Interviewer: The target is an HMA domain-containing protein from Chitinophagaceae, possibly just one domain of it.

Target sequence: MKVRHIVCYIMASIAILCCYSCKKTDANREDEIIATGIKEIKLPQQYNWLVVLPGLGCRGCIQEAEAFMKTYVEKPNIMFVLTKVQSMKILEQKVGKTLHDRQNVYIDKQGYFDIPTNNTIYPCIVQLDNGKPVQHQFQSPANGQAFQLLKTKIE

Starting nanobody, numbered sequentially along the chain: QVQLQESGGGLVQAGGSLRLSCTVSGRIPGNNAMGWFRQAAGKGREFVAAMNWGDGNAYHTDSVKGRFTISKDSAKNTMYLQMNSLKPEDTAVYYCAHAYSPVLPEGDSDYDNWGQGTQVTVSS

Designer: Every structure and effect here is computationally predicted, not measured.

Interviewer: Pro105 in the binder's CDR3 grazes target Glu40, Ile41, Tyr106 and Tyr112. How would you describe the impact of p.Pro105Ser on binding?

Designer: Strongly negative, by prediction. No reliable pose emerges. Since the proline touches so little, its value probably lies in holding the loop's shape.

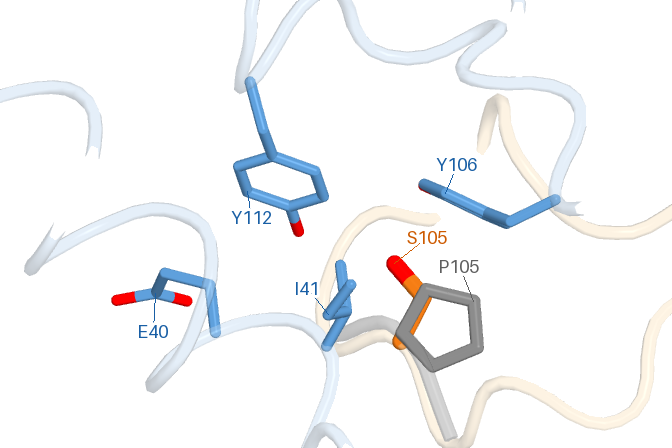
p.Pro105Ser overlaid on the parent's pose near target Glu40, Ile41, Tyr106 and Tyr112, with the old side chain gray, the new orange and target residues blue. These views use one predicted model apiece and draw its polar contacts as dashes; a bond that most other predictions lack is treated as absent in the text.

Interviewer: Ser109 in CDR3 rests against target Gln110, with backbone and side-chain hydrogen bonds. True or false: p.Ser109Ala strengthens binding.

Designer: True, predicted binding improves, and this candidate becomes the parent. Alanine keeps the packing and the backbone bond, so the hydroxyl seems dispensable, though the contacts don't explain the gain.

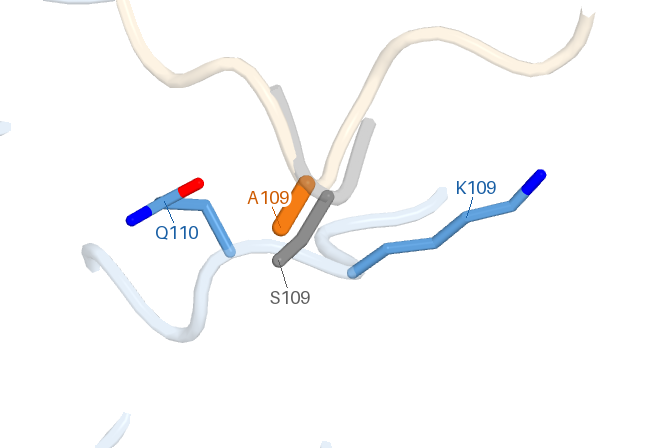
p.Ser109Ala beside target Lys109 and Gln110.

Interviewer: Pro102 in CDR3 lies against target Gln103, Val105 and Tyr106. Does the p.Pro102Phe variant hold on as well as before?

Designer: No, it is predicted to hold far less well, and finds no convincing placement. Phenylalanine may be too bulky here, and it gives up proline's backbone restraint.

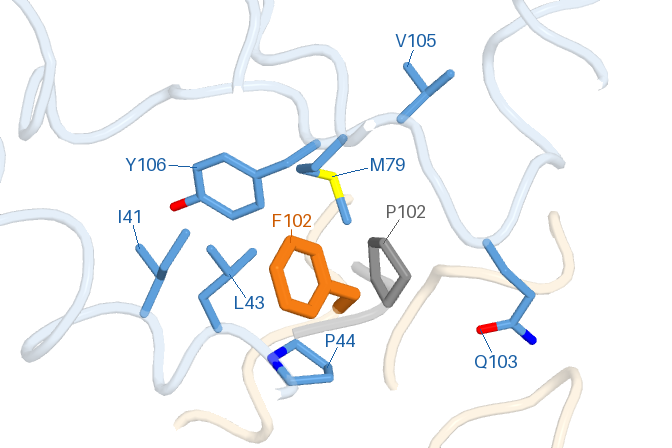
p.Pro102Phe among target residues including Gln103, Val105 and Tyr106.

Interviewer: Tyr59 in CDR2 leans on target Lys42. What is the impact of p.Tyr59Phe?

Designer: Negligible, most likely, so the parent stays. The modelled ring still meets Lys42, suggesting the hydroxyl adds little.

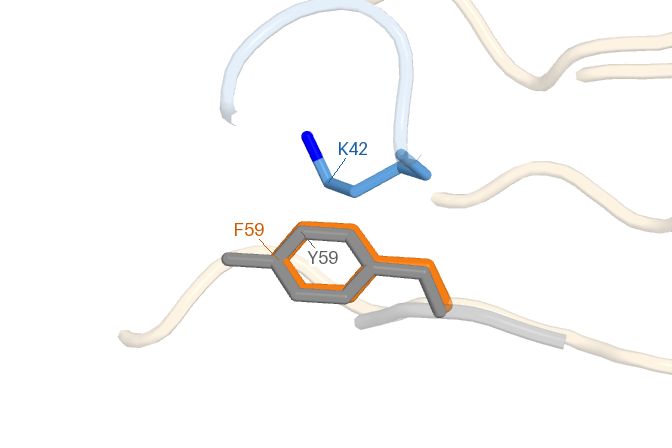
p.Tyr59Phe beside target Lys42.

Interviewer: Leu104 in CDR3 forms a backbone-to-backbone hydrogen bond with target Ile41 and packs against target Lys42. True or false: p.Leu104Phe strengthens binding.

Designer: True, the prediction improves, and this is the new parent. Both contacts persist, and a flat ring may suit the lysine's hydrocarbon stretch better. The interface also shifts: binder Gly30 gains a hydrogen bond to target Gln103, and binder Asn31 bonds to target His100 and packs against Asp101. Binder Ala109 leaves target Gln110, and binder Glu106 stops packing against Lys42.

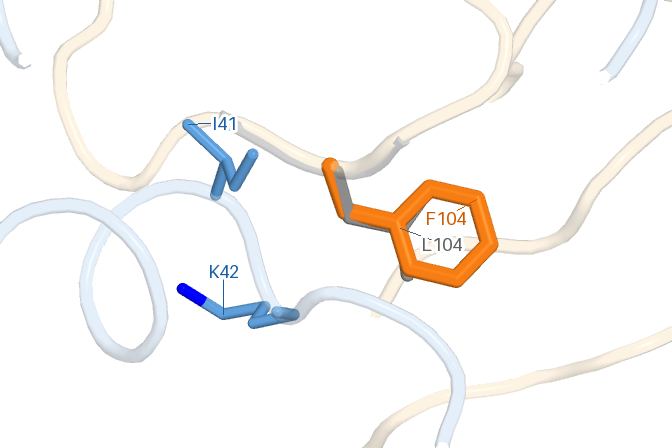
p.Leu104Phe beside target Ile41 and Lys42.

Interviewer: Gly30 in CDR1 now has that backbone bond to target Gln103. Does p.Gly30Thr hold on as well?

Designer: No, its predicted hold is weaker. Threonine only brushes Gln103, and its branched side chain may hinder the conformation glycine allows.

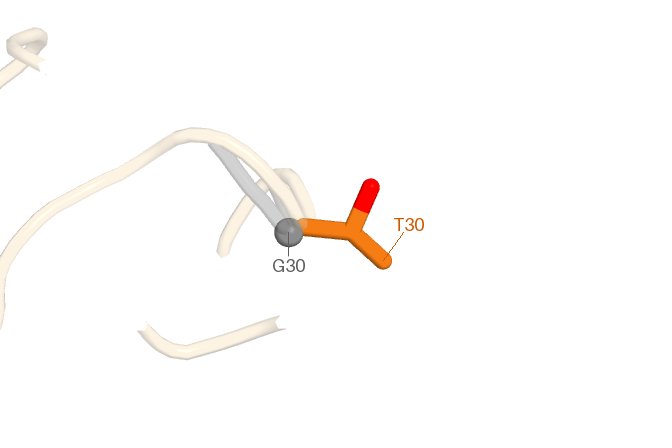
p.Gly30Thr, with no target residue close enough to draw.

Interviewer: Asp110 in CDR3 packs against target Gln110 and hydrogen-bonds to target Tyr112. How would you describe the impact of p.Asp110Pro?

Designer: Negative, according to the prediction. The packing survives, but the hydrogen bond goes, as does the salt bridge from binder Asp112 to target Lys109. Proline lacks the carboxylate and probably also bends this stretch of loop.

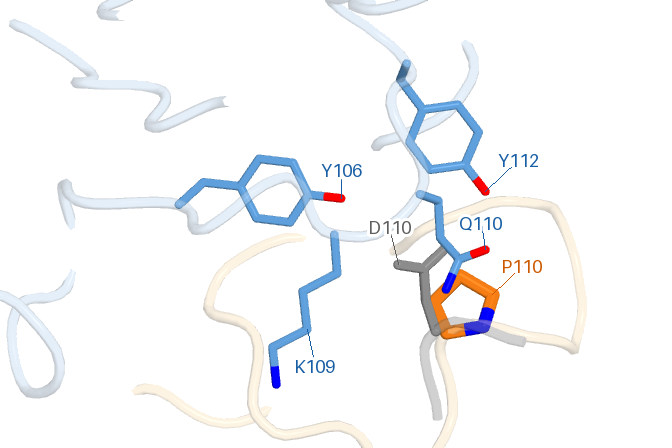
p.Asp110Pro near target Tyr106, Lys109, Gln110 and Tyr112.

Interviewer: Ser101 in CDR3 makes only glancing contact with target Tyr106. True or false: p.Ser101Trp strengthens binding.

Designer: False; predicted binding gets much weaker, with no dependable pose. Light contact need not mean spare room, and tryptophan probably crowds the loop or the target.

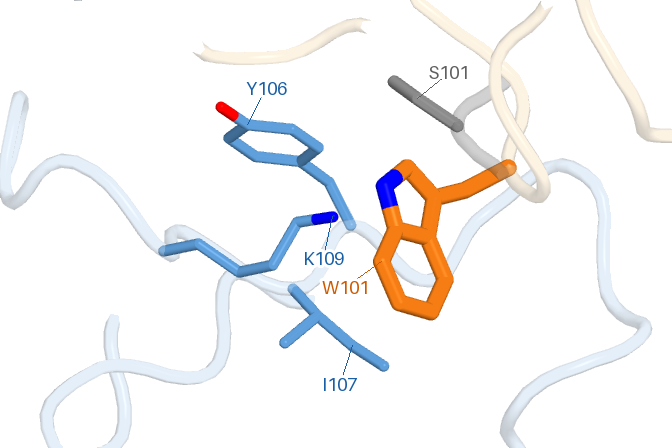
p.Ser101Trp overlaid on the parent's pose near target Tyr106, Ile107 and Lys109.

Interviewer: Binder Phe104 bonds to the backbone of target Ile41 and rests on Lys42. Does p.Phe104Ile hold on as well?

Designer: No, far less well in the prediction, which settles on no trustworthy arrangement. Leucine is accommodated here, so being hydrophobic seems insufficient. Isoleucine branches right beside the backbone, which may disturb the pairing with Ile41.

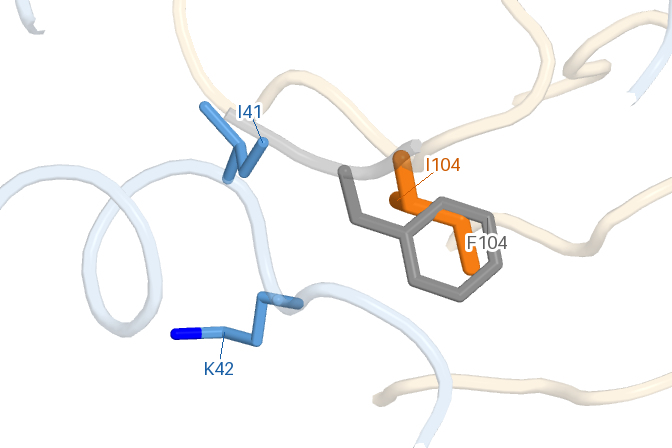
p.Phe104Ile beside target Ile41 and Lys42.

Interviewer: Back to binder Gly30 and its bond to target Gln103. What is the impact of p.Gly30Ala?

Designer: Negligible, as computed, and the parent is unchanged. Alanine scarcely reaches Gln103, and binder Pro105 loses its packing on target Tyr112. Losing the Gln103 bond is apparently tolerable, which points to threonine's bulk as its problem.

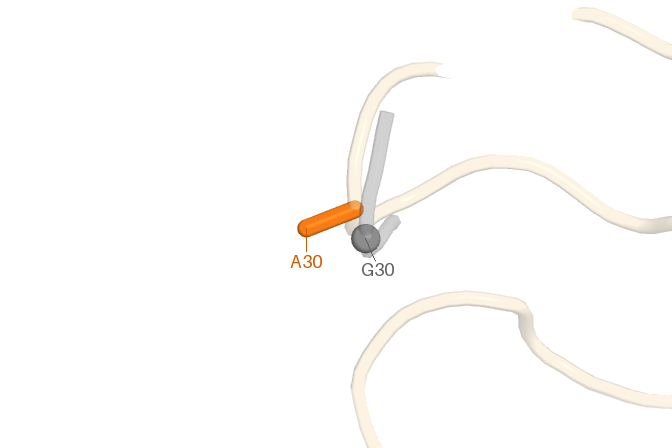
p.Gly30Ala, with no target residue within drawing range.

Interviewer: True or false: p.Phe104Tyr, at the binder position touching target Ile41 and Lys42, strengthens binding.

Designer: False; predicted binding drops sharply, although both contacts remain. Binder Phe47, in the framework, loses target Lys42, and binder Pro105 loses target Tyr112. Binder Glu106 shifts its packing from target Glu40 to Lys42, while binder Ala109 regains its bond to target Gln110. The hydroxyl may be awkward to accommodate, but these changes don't clearly explain so large a drop.

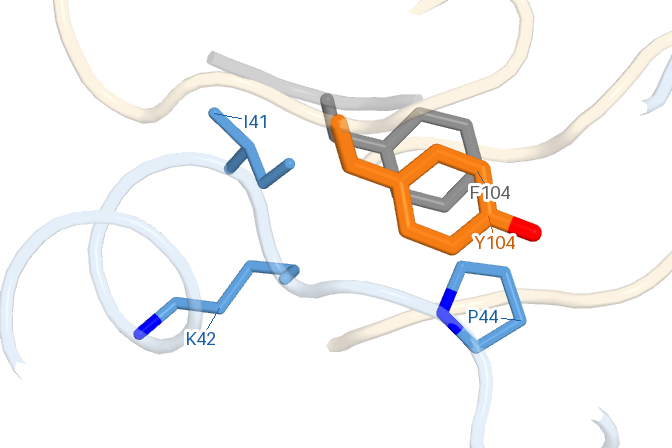
p.Phe104Tyr near target Ile41, Lys42 and Pro44.

Interviewer: Binder Tyr59 still lies against target Lys42. Does p.Tyr59Ser hold on as well?

Designer: No, it is expected to hold less well. Serine still touches Lys42, and binder Glu106 again moves its packing from target Glu40 to Lys42. Since phenylalanine is tolerated, the ring's broad surface is probably what counts.

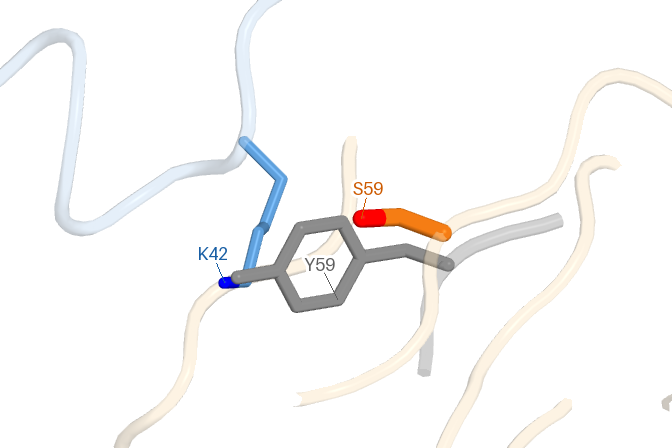
p.Tyr59Ser beside target Lys42.

Interviewer: Asn31 in CDR1 bonds to the backbone of target His100 and packs against Asp101, Arg102 and Gln103. How would you describe the impact of p.Asn31Ser?

Designer: Negligible, most likely, so it is not carried forward. In the model, serine keeps that packing and bonds to the Asp101 backbone instead, while binder Glu106 stops packing against target Glu40. Either small polar side chain seems to serve.

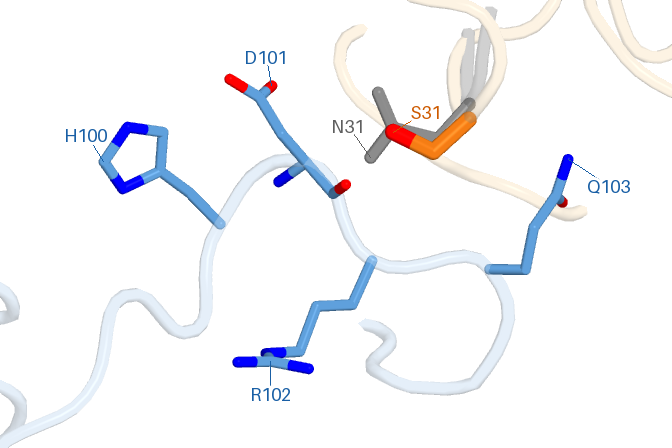
p.Asn31Ser beside target His100, Asp101, Arg102 and Gln103.

Interviewer: True or false: p.Gly30Leu, replacing the binder glycine bonded to target Gln103, strengthens binding.

Designer: False; predicted binding gets weaker. Leucine makes no consistent contact with the target. As with threonine, the extra bulk seems to burden the loop for no return.

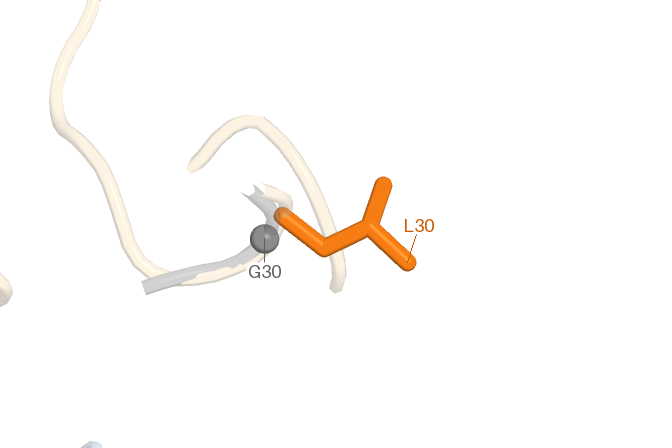
p.Gly30Leu, with no target residue near enough to show.

Interviewer: Asn52 in CDR2 hydrogen-bonds to target Gln103. Does p.Asn52Arg hold on as well?

Designer: No, the predicted hold weakens. Arginine touches Gln103 without bonding to it. Binder Gly30 and Asn31 lose their bonds to target Gln103 and His100, and binder Pro105 comes off target Tyr112. The long side chain probably nudges the binder out of position.

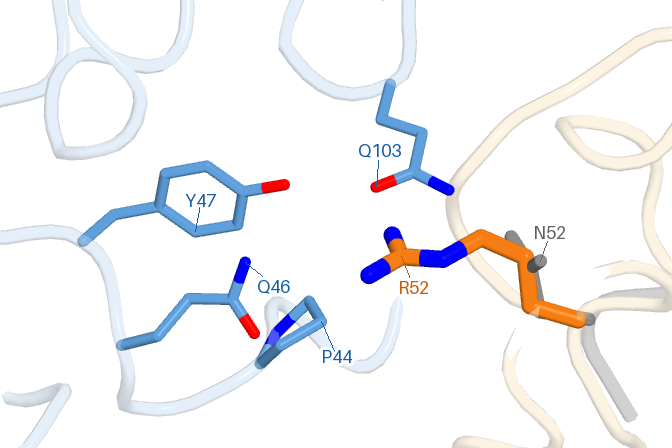
p.Asn52Arg near target Pro44, Gln46, Tyr47 and Gln103.

Interviewer: What is the impact of p.Phe104Lys, again where the binder meets target Ile41 and Lys42?

Designer: Strongly negative in the prediction, with no credible pose. The mutation removes the ring and would put a positive charge near Lys42, and either could be responsible.

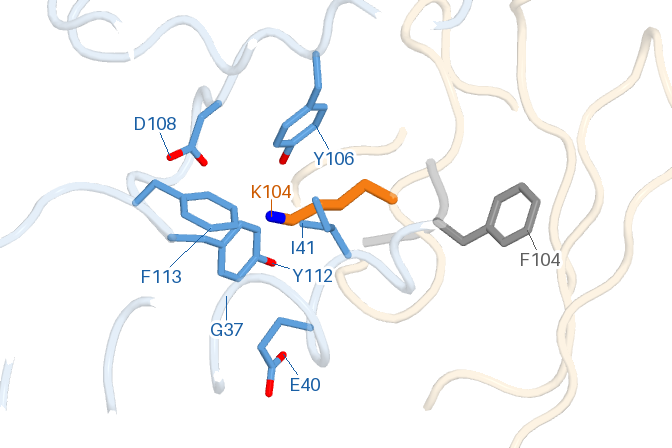
p.Phe104Lys overlaid on the parent's pose near target residues including Glu40, Ile41, Tyr106 and Tyr112.

Interviewer: True or false: p.Asn52Ser, replacing the binder asparagine bonded to target Gln103, strengthens binding.

Designer: False; predicted binding is far weaker. Serine keeps no stable target contact. Binder Phe47 and Pro105 lose target Lys42 and Tyr112, though binder Glu106 gains packing against Lys42. With serine apparently too short and arginine too long, asparagine seems to have the reach this bond needs.

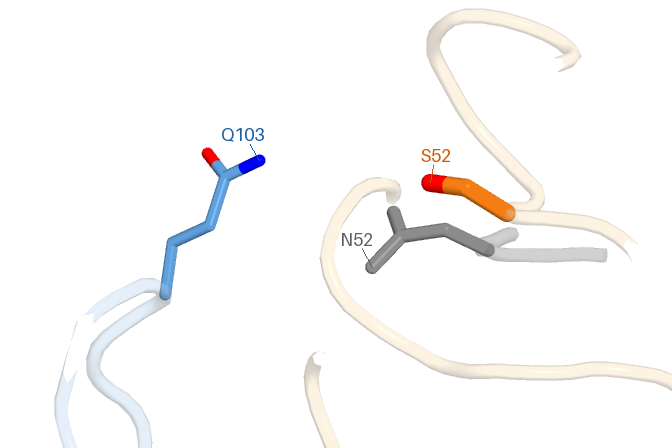
p.Asn52Ser near target Gln103.

Interviewer: Which candidate comes out best overall?

Designer: The one carrying p.Ser109Ala and p.Leu104Phe. It is predicted to bind far better than the start, with a confidently modelled interface.

Final sequence: QVQLQESGGGLVQAGGSLRLSCTVSGRIPGNNAMGWFRQAAGKGREFVAAMNWGDGNAYHTDSVKGRFTISKDSAKNTMYLQMNSLKPEDTAVYYCAHAYSPVFPEGDADYDNWGQGTQVTVSS

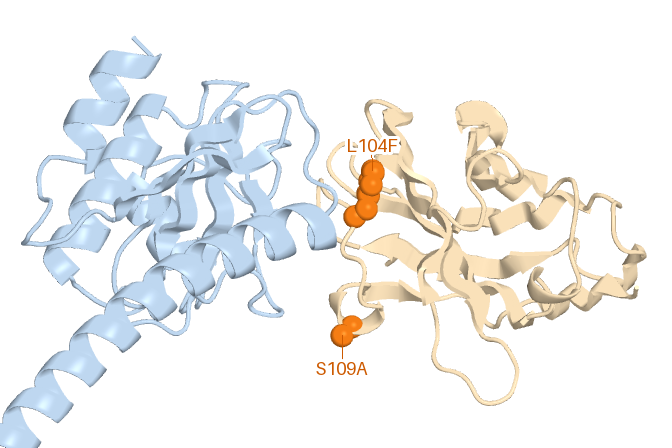
The final complex, with the target pale blue, the binder pale orange and the mutated side chains as orange spheres.

Interviewer: What does this target want from a binder?

Designer: The predictions favor a CDR3 that pairs its backbone with target Glu40 and Ile41 and covers target Tyr106 with Pro102 and Val103. They favor phenylalanine at binder position 104 and an aromatic ring at 59, both against target Lys42, and prolines at 102 and 105, probably for loop shape.

Among the binder's polar residues, they favor Asn52 bonding to target Gln103 and Asp110 to target Tyr112. Binder Glu106 and Asp112 form modelled salt bridges with target Lys42 and Lys109, though neither is tested by mutation. Small residues suit the remaining binder positions: glycine or alanine at 30, asparagine or serine at 31, serine at 101 and alanine at 109.

The predictions argue against bulk at binder positions 30, 101 and 102, proline at 110, serine at 59 or 105, serine or arginine at 52, and isoleucine, tyrosine or lysine at 104.